The target is the PRC barrel domain of ribosome maturation factor RimM from Listeria monocytogenes serotype 4b. Its site is a patch of strands and loops with a hydrophobic centre and a partly charged rim.

Target sequence: ENEFYFHEIIGCIVVTTDGEELGEITEILTPGANDVWVVKGSDKKEKLIPYIADVVKEININDKKITIEVMEGL

Starting nanobody (VHH): QVQLVEYGGGSVQAGGYLRLSCVASGSLSSLLLVGWYRQAPGKERELVASIFSDGSTGYADSVKGRFTISRDNAKNTVYLQMNSLKPEDTAVYYCAAVDRYNLLKQYWGQGTQVTVSS

Predicted structure:
């Protein structure tokens, strides 16, 4: 259907809406409703990025690039 | 600044059970999600379970059906119930959390050892 396969998401580079590159998605934890992406940066540290609409703004599979919003408005 | 401290690690025989606790220094309401990682000797860190602020949960395939994550907001504590333990579950288990208001602020505990003997 219109779902992304995990192999299409693994390897994508995550950038913030401010232009900061966070790293590459290396793992997806797939609970039912909300996936958690494990993003590994150049510093070898892992970040947990929730796959929810408030966070994930654009998925570009062809460019292997995913854009996220990391800060809510205060 | 949130601090996380893990409790409940130890040694157990295969088929046994352990319950880990992750106690946060502040309110869990300030955290978007809390997860449990593990790292076995010579291996990369692996996210095994997560729980979101809305209560939704996630599990790695390797632990599905055996591990259960839960939270107690009154005690600012997240639990990992580990049943049917296997030697391959042997690792240092770390609690990690993501700040609700800045997703780049992520907090890590110091880890607790779990050893499962055959």
């Amino acid at each position: 259907e219109n779902e992304f396969y995990f192999h299409e998401i693994i390897g994508c580079i995550v950038v913030t809406t401010d232009g900061e590159e966070l790293g590459e998605i290396t793992e997806i934890l797939t609970p039912g409703a909300n996936d958690v992406w494990v993003v590994k940066g150049s510093d070898k540290k892992e970040k947990l990025i929730p796959y929810i609409a408030d966070v994930v703004k654009e998925i570009n599979i062809n460019d292997k690039k995913i854009t996220i919003e990391v800060m809510e408005g205060l | 600044q949130v601090q996380l401290v893990e409790y409940g690690g130890g040694s157990v025989q295969a088929g046994g059970y352990l319950r880990l606790s992750c106690v946060a220094s502040g309110s869990l309401s300030s955290l978007l999600l809390v997860g449990w990682y593990r790292q076995a000797p010579g291996k990369e860190r692996e996210l095994v379970a997560s729980i979101f602020s809305d209560g939704s949960t996630g599990y790695a395939d390797s632990v599905k059906g055996r591990f259960t994550i839960s939270r107690d907001n009154a005690k600012n504590t997240v639990y990992l119930q580990m049943n049917s333990l296997k030697p391959e579950d042997t690792a240092v288990y770390y609690c990690a959390a993501v700040d609700r208001y800045n997703l780049l602020k992520q907090y890590w505990g110091q880890g607790t050892q779990v050893t499962v003997s055959s």

Structures and changes in binding are all predictions, not measurements. Numbering runs sequentially along each chain, and residues belong to the binder unless marked as the target's.

Initially, Leu33, Tyr37, Leu47 and Val98 gather around target Leu48, while Leu32 and Phe52 meet target Pro50. Each trial alters the working design, the best so far, and is judged against it.

Problem: What comes of swapping glycine 58 to serine in CDR2 and lysine 105 to proline in CDR3?

Solution: Predicted affinity decreases sharply. Gly58 only grazes target Pro31, and Lys105 has no steady partner, yet the variant cannot be placed reliably. Both swaps restrict the backbone, which may disturb the loops. Neither is kept.

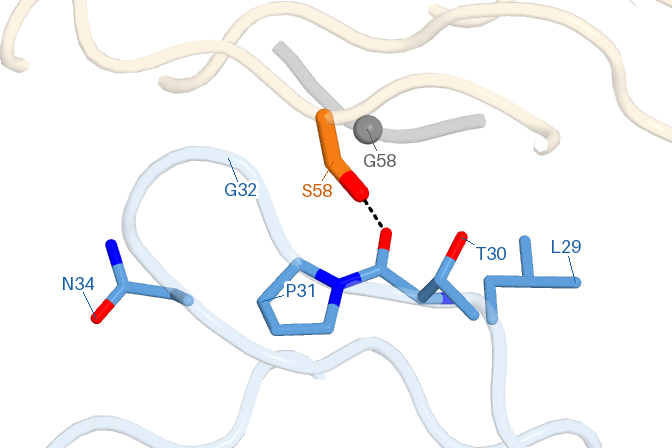
Glycine 58 to serine, with the old residue gray, the new one orange, and target residues including Pro31 and Gly32 blue. The close-ups each come from a single predicted structure, whose polar contacts are dashed; the description keeps to bonds found in a majority of the models.

Problem: How does the design fare with leucine 33 to isoleucine in CDR1 and serine 56 to proline in CDR2?

Solution: It underperforms badly in silico and is dropped. Beforehand, Leu33 rests against target Leu48 and Ser56 brushes target Asn34; afterwards, no dependable complex emerges. These contacts do not explain so large a loss.

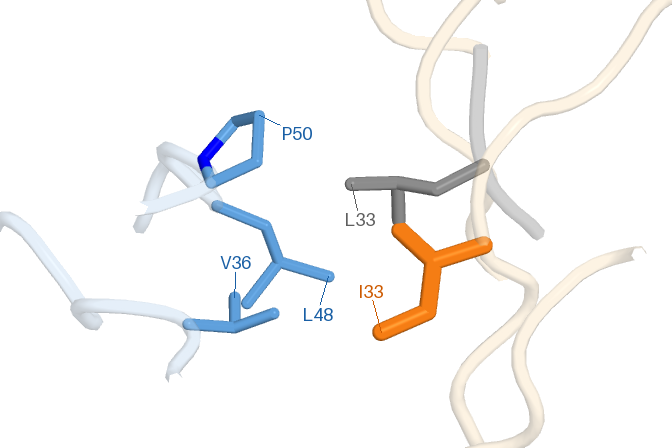
Leucine 33 to isoleucine, beside target Val36, Leu48 and Pro50.

Problem: What follows from aspartate 54 to glutamate and tyrosine 59 to threonine, both in CDR2?

Solution: Predicted affinity is about the same. The longer Glu54 hydrogen-bonds to target Asn34, which Asp54 scarcely reaches. Thr59, like the tyrosine, skims target Leu29, Thr30 and Pro31. The added bond brings the pair no evident benefit, and the working design stays.

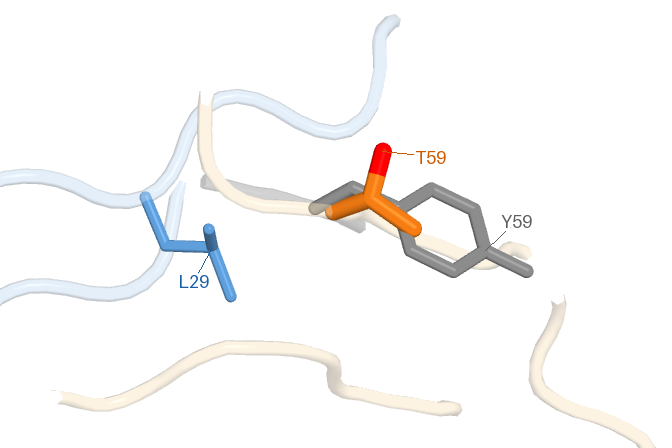
Tyrosine 59 to threonine, with target Leu29.

Problem: What if CDR3 takes tyrosine 101 to tryptophan and leucine 103 to tyrosine?

Solution: Predicted binding is weaker, so both swaps are discarded. Tyr101 lies against target Leu74, while Leu103 contacts target Val55 and Val70 and shares a backbone hydrogen bond with the latter. Larger rings may fit poorly here, though the variant's placement is uncertain.

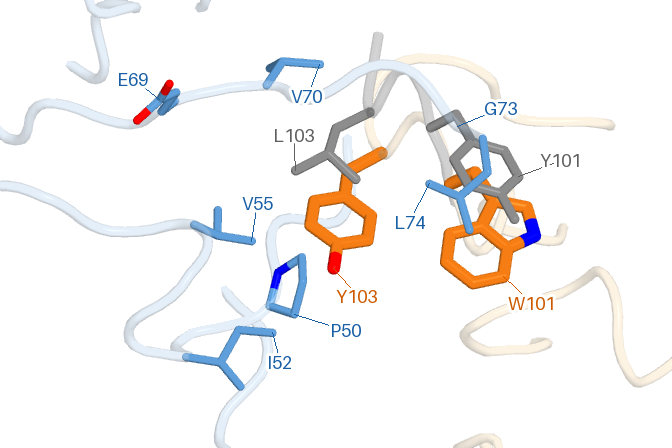
Leucine 103 to tyrosine and tyrosine 101 to tryptophan, near target Val55, Val70 and Leu74.

Problem: What is the effect of serine 50 to methionine in CDR2 with glutamine 106 to tyrosine in CDR3?

Solution: The variant is far less likely to bind, by the model, and is set aside. Ser50 lightly touches target Leu29 and Val36. Gln106 lies along target Lys47 and hydrogen-bonds to the backbone of target Leu48. The new contacts are unresolved, but tyrosine may be unable to mimic that slender amide.

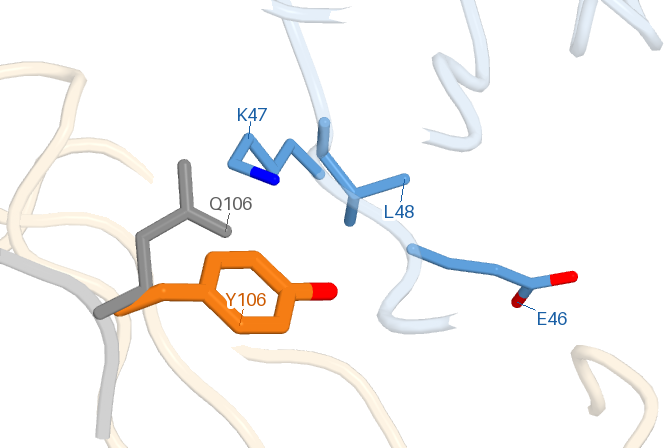
Glutamine 106 to tyrosine, alongside target Glu46, Lys47 and Leu48.

Problem: What happens with leucine 33 to isoleucine in CDR1 and valine 98 to alanine in CDR3?

Solution: Predicted affinity increases, and this becomes the working design. Where Leu33 meets only target Leu48, Ile33 also reaches target Val36 and Pro50. The smaller Ala98 gives up most of valine's contact with target Leu48.

Elsewhere, Tyr37 gains target Val38 and Glu46, Arg45 forms a salt bridge with target Glu46, and Leu104 loses target Lys47. Trimming position 98 may let the beta-branched isoleucine settle across the hydrophobic patch, but neither swap is tested alone.

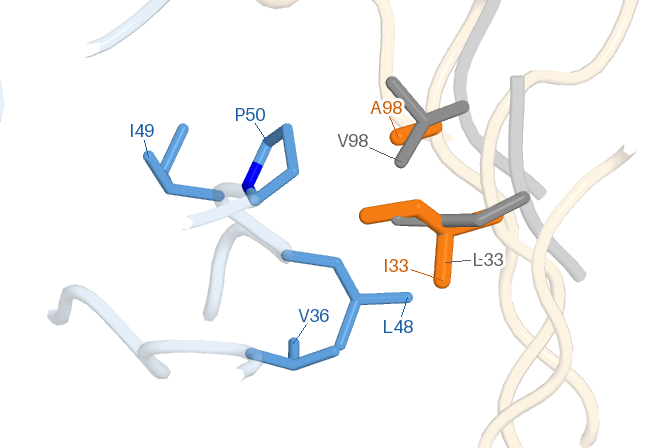
Leucine 33 to isoleucine and valine 98 to alanine, by target Val36, Leu48 and Pro50.

Problem: How do arginine 100 to histidine and leucine 103 to proline play out in CDR3?

Solution: Predicted affinity is much lower, and the pair is rejected. Arg100 hardly reaches target Glu72, but Leu103 nestles among target Pro50, Val55 and Val70. Proline lacks a backbone NH and could disrupt the hydrogen bond with target Val70, although no trustworthy structure shows this.

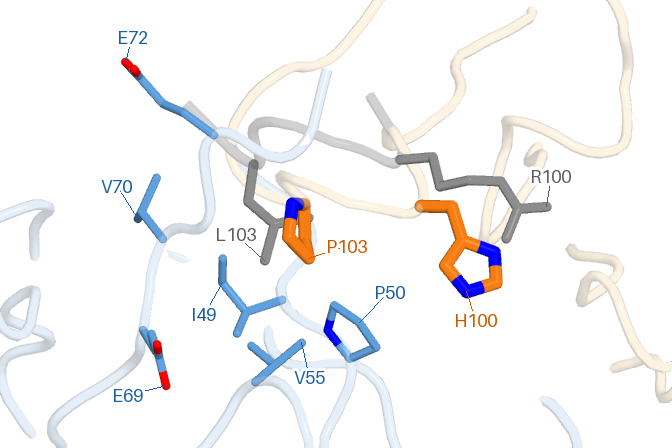
Leucine 103 to proline and arginine 100 to histidine, with target Val55, Val70 and Glu72.

Problem: What about isoleucine 33 to phenylalanine in CDR1 and serine 56 to tyrosine in CDR2?

Solution: Predicted binding is far weaker, so neither stays. Ile33 fits against target Val36, Leu48 and Pro50, and Ser56 now hydrogen-bonds to target Asn34. The variant has no clear binding mode; either bulky ring might crowd its neighbours.

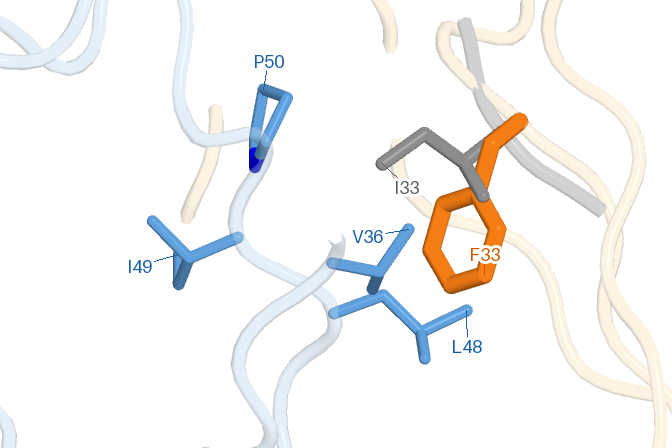
Isoleucine 33 to phenylalanine, overlaid on the earlier pose beside target Val36, Leu48 and Pro50.

Problem: Where do phenylalanine 52 to tyrosine in CDR2 and leucine 104 to valine in CDR3 lead?

Solution: Predicted affinity decreases steeply, leaving the working design unchanged. Phe52 covers target Asn34, Val36 and Pro50, and Leu104 reaches target Leu22 and Val70. Their replacements cannot be located with confidence. Burying a hydroxyl could be costly, as could shortening a hydrophobic side chain.

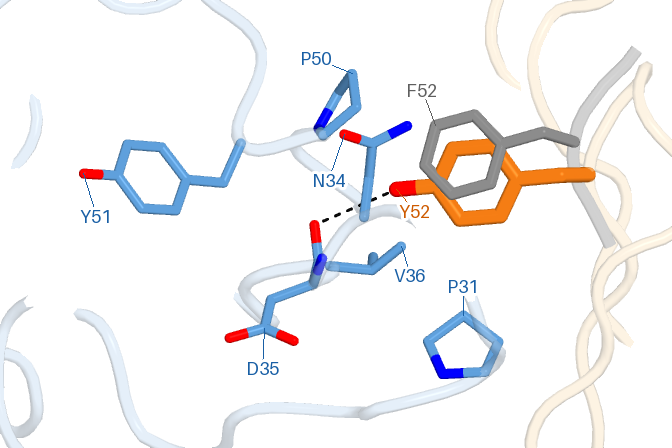
Phenylalanine 52 to tyrosine, near target Asn34, Val36 and Pro50.

Problem: What results from serine 53 to isoleucine and serine 56 to proline in CDR2?

Solution: This variant outperforms the working design in silico, and both swaps carry forward. Position 53 has no lasting target contact before or after. Pro56 trades serine's hydrogen bond to target Asn34 for glancing contact with target Pro31 and Ala33, and Tyr37 loses target Val38.

The contacts do not explain the gain; a change in loop shape might. Ile33 and Pro56, unfavorable together in the second trial, now coexist, which suggests their effect depends on the surrounding sequence.

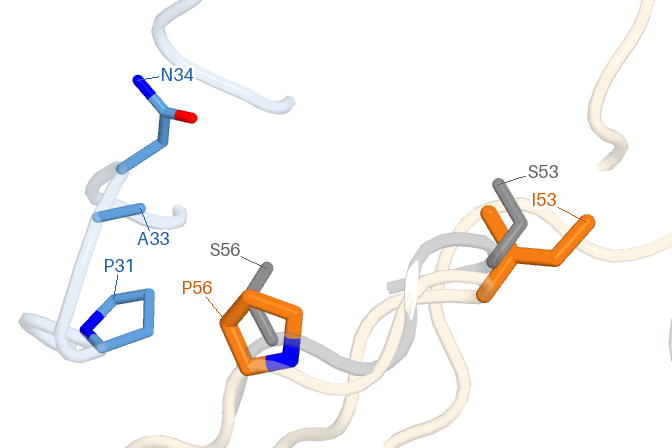
Serine 56 to proline and serine 53 to isoleucine, with target Pro31, Ala33 and Asn34.

Problem: How does the design respond to tyrosine 59 to methionine in CDR2 and glutamine 106 to lysine in CDR3?

Solution: By the model, it is much less likely to bind, and the swaps are dropped. Tyr59 merely skims target Leu29, whereas Gln106 bonds to the backbone of target Leu48. The new arrangement is uncertain, but lysine could put a positive charge beside target Lys47.

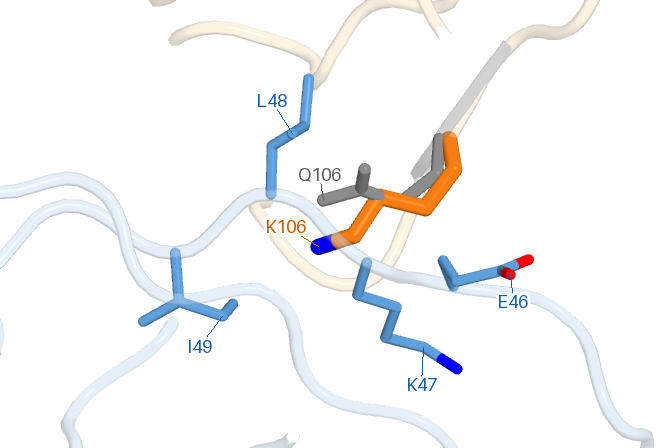
Glutamine 106 to lysine, superimposed on the earlier pose near target Lys47 and Leu48.

Problem: What do serine 50 to arginine and tyrosine 59 to arginine do in CDR2?

Solution: They make predicted binding much weaker and are not retained. Both original residues brush target Leu29, and Ser50 also target Val36. No convincing complex is modelled, perhaps because long, charged side chains suit this hydrophobic surface poorly.

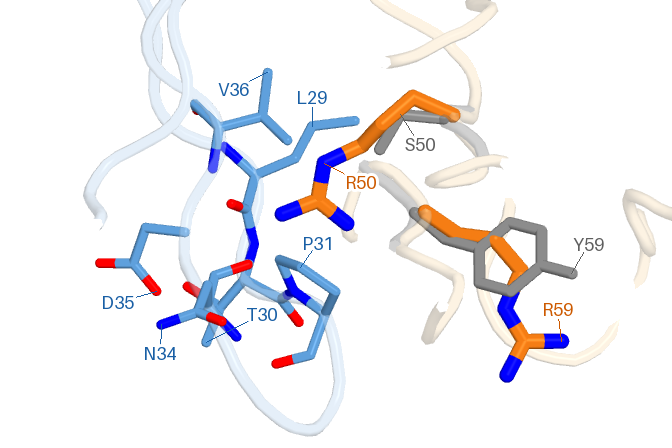
Serine 50 to arginine and tyrosine 59 to arginine, placed on the earlier pose by target Leu29 and Val36.

Problem: What comes of isoleucine 33 to threonine in CDR1 with alanine 97 to lysine in CDR3?

Solution: Predicted affinity is far lower, and the working design stands. Ile33 spans target Val36, Leu48 and Pro50, while Ala97 just reaches target Leu48. The variant's contacts are unknown, but both swaps add polarity where nonpolar packing probably matters.

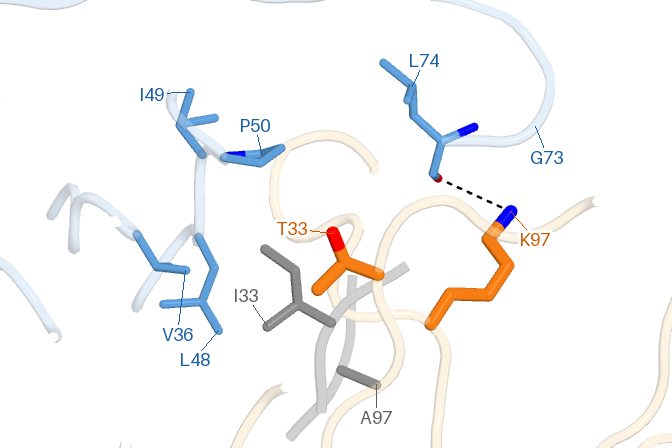
Isoleucine 33 to threonine and alanine 97 to lysine, with target Val36, Leu48 and Pro50.

Problem: What if phenylalanine 52 to methionine in CDR2 accompanies glutamine 106 to tryptophan in CDR3?

Solution: The pair underperforms heavily in silico and is discarded. Phe52 presses against target Pro31, Asn34, Val36 and Pro50, and Gln106 holds the backbone of target Leu48. Losing either the flat ring or the amide may explain why no reliable fit appears.

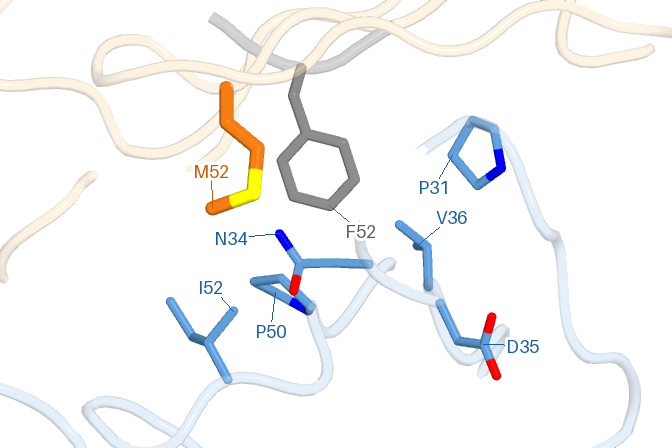
Phenylalanine 52 to methionine, beside target Pro31, Asn34, Val36 and Pro50.

Problem: How do isoleucine 33 to valine in CDR1 and phenylalanine 52 to lysine in CDR2 fare?

Solution: Predicted affinity decreases greatly, so neither is adopted. Ile33 and Phe52 share target Val36 and Pro50. Valine offers less surface and lysine might bury a charge, though the resulting geometry is unclear.

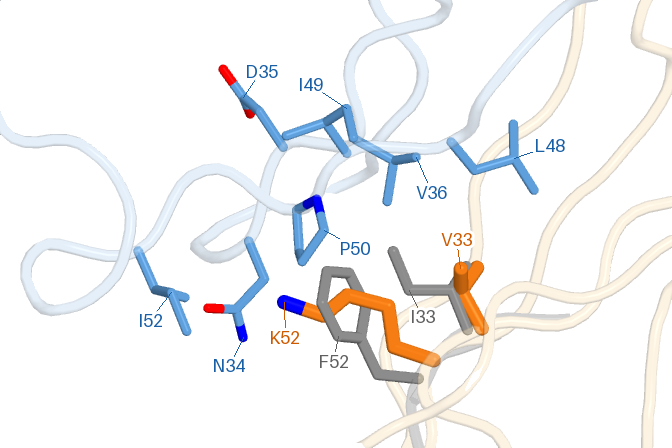
Phenylalanine 52 to lysine and isoleucine 33 to valine, near target Val36, Leu48 and Pro50.

Problem: What follows from threonine 57 to histidine and tyrosine 59 to arginine in CDR2?

Solution: Predicted binding is far weaker, and the swaps are left out. Thr57 grazes target Pro31 and Gly32, and Tyr59 target Leu29. The variant finds no credible placement, which such faint contacts do not explain.

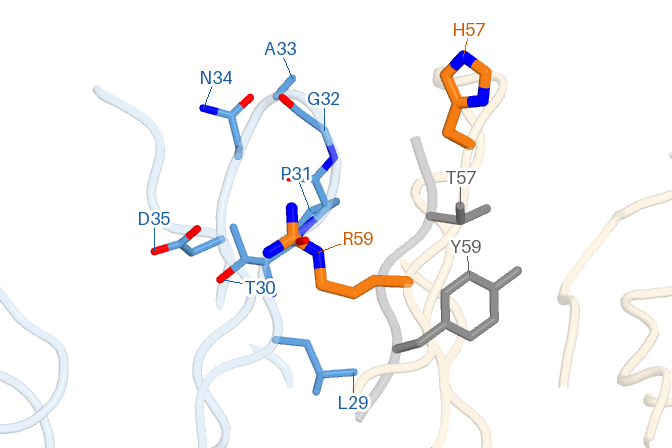
Tyrosine 59 to arginine and threonine 57 to histidine, overlaid on the earlier pose with target Leu29, Pro31 and Gly32.

The best design overall carries Ile33, Ile53, Pro56 and Ala98. Its predicted affinity is far higher than the start's, with moderate confidence in the modelled interface.

Final sequence: QVQLVEYGGGSVQAGGYLRLSCVASGSLSSLLIVGWYRQAPGKERELVASIFIDGPTGYADSVKGRFTISRDNAKNTVYLQMNSLKPEDTAVYYCAAADRYNLLKQYWGQGTQVTVSS

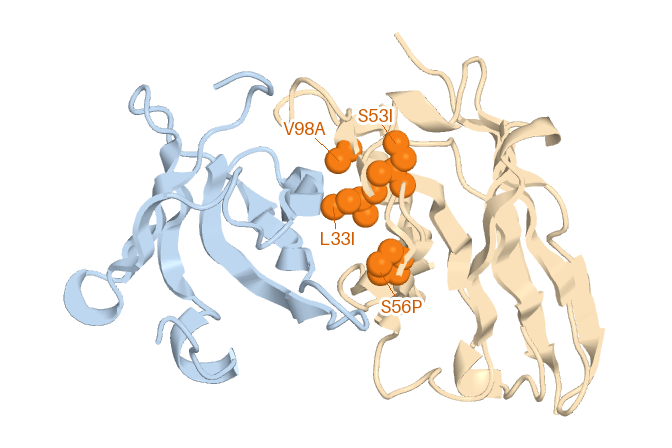
The final complex, with the target pale blue, the binder pale orange and side chains that differ from the start as orange spheres.

For this target, the predictions favor close hydrophobic cover of its Val36, Leu48 and Pro50, supplied by a branched Ile33 and an aromatic Phe52, with Leu32, Tyr37 and Leu47 alongside. A small Ala98 is favored together with Ile33, as is Ile53 together with Pro56. In CDR3, the predictions favor aliphatic Leu103 and Leu104 around target Val70, backbone hydrogen bonds to target Val70 and Glu72, and the neutral amide of Gln106 at the backbone of target Leu48. At the rim, framework Glu44 and Arg45 complement target Lys40 and Glu46.

Because the swaps come in pairs, individual blame is tentative. Still, the predictions disfavor added charge or polarity around the hydrophobic centre, bulky rings at positions 33, 103 and 106, and proline at 103 or 105.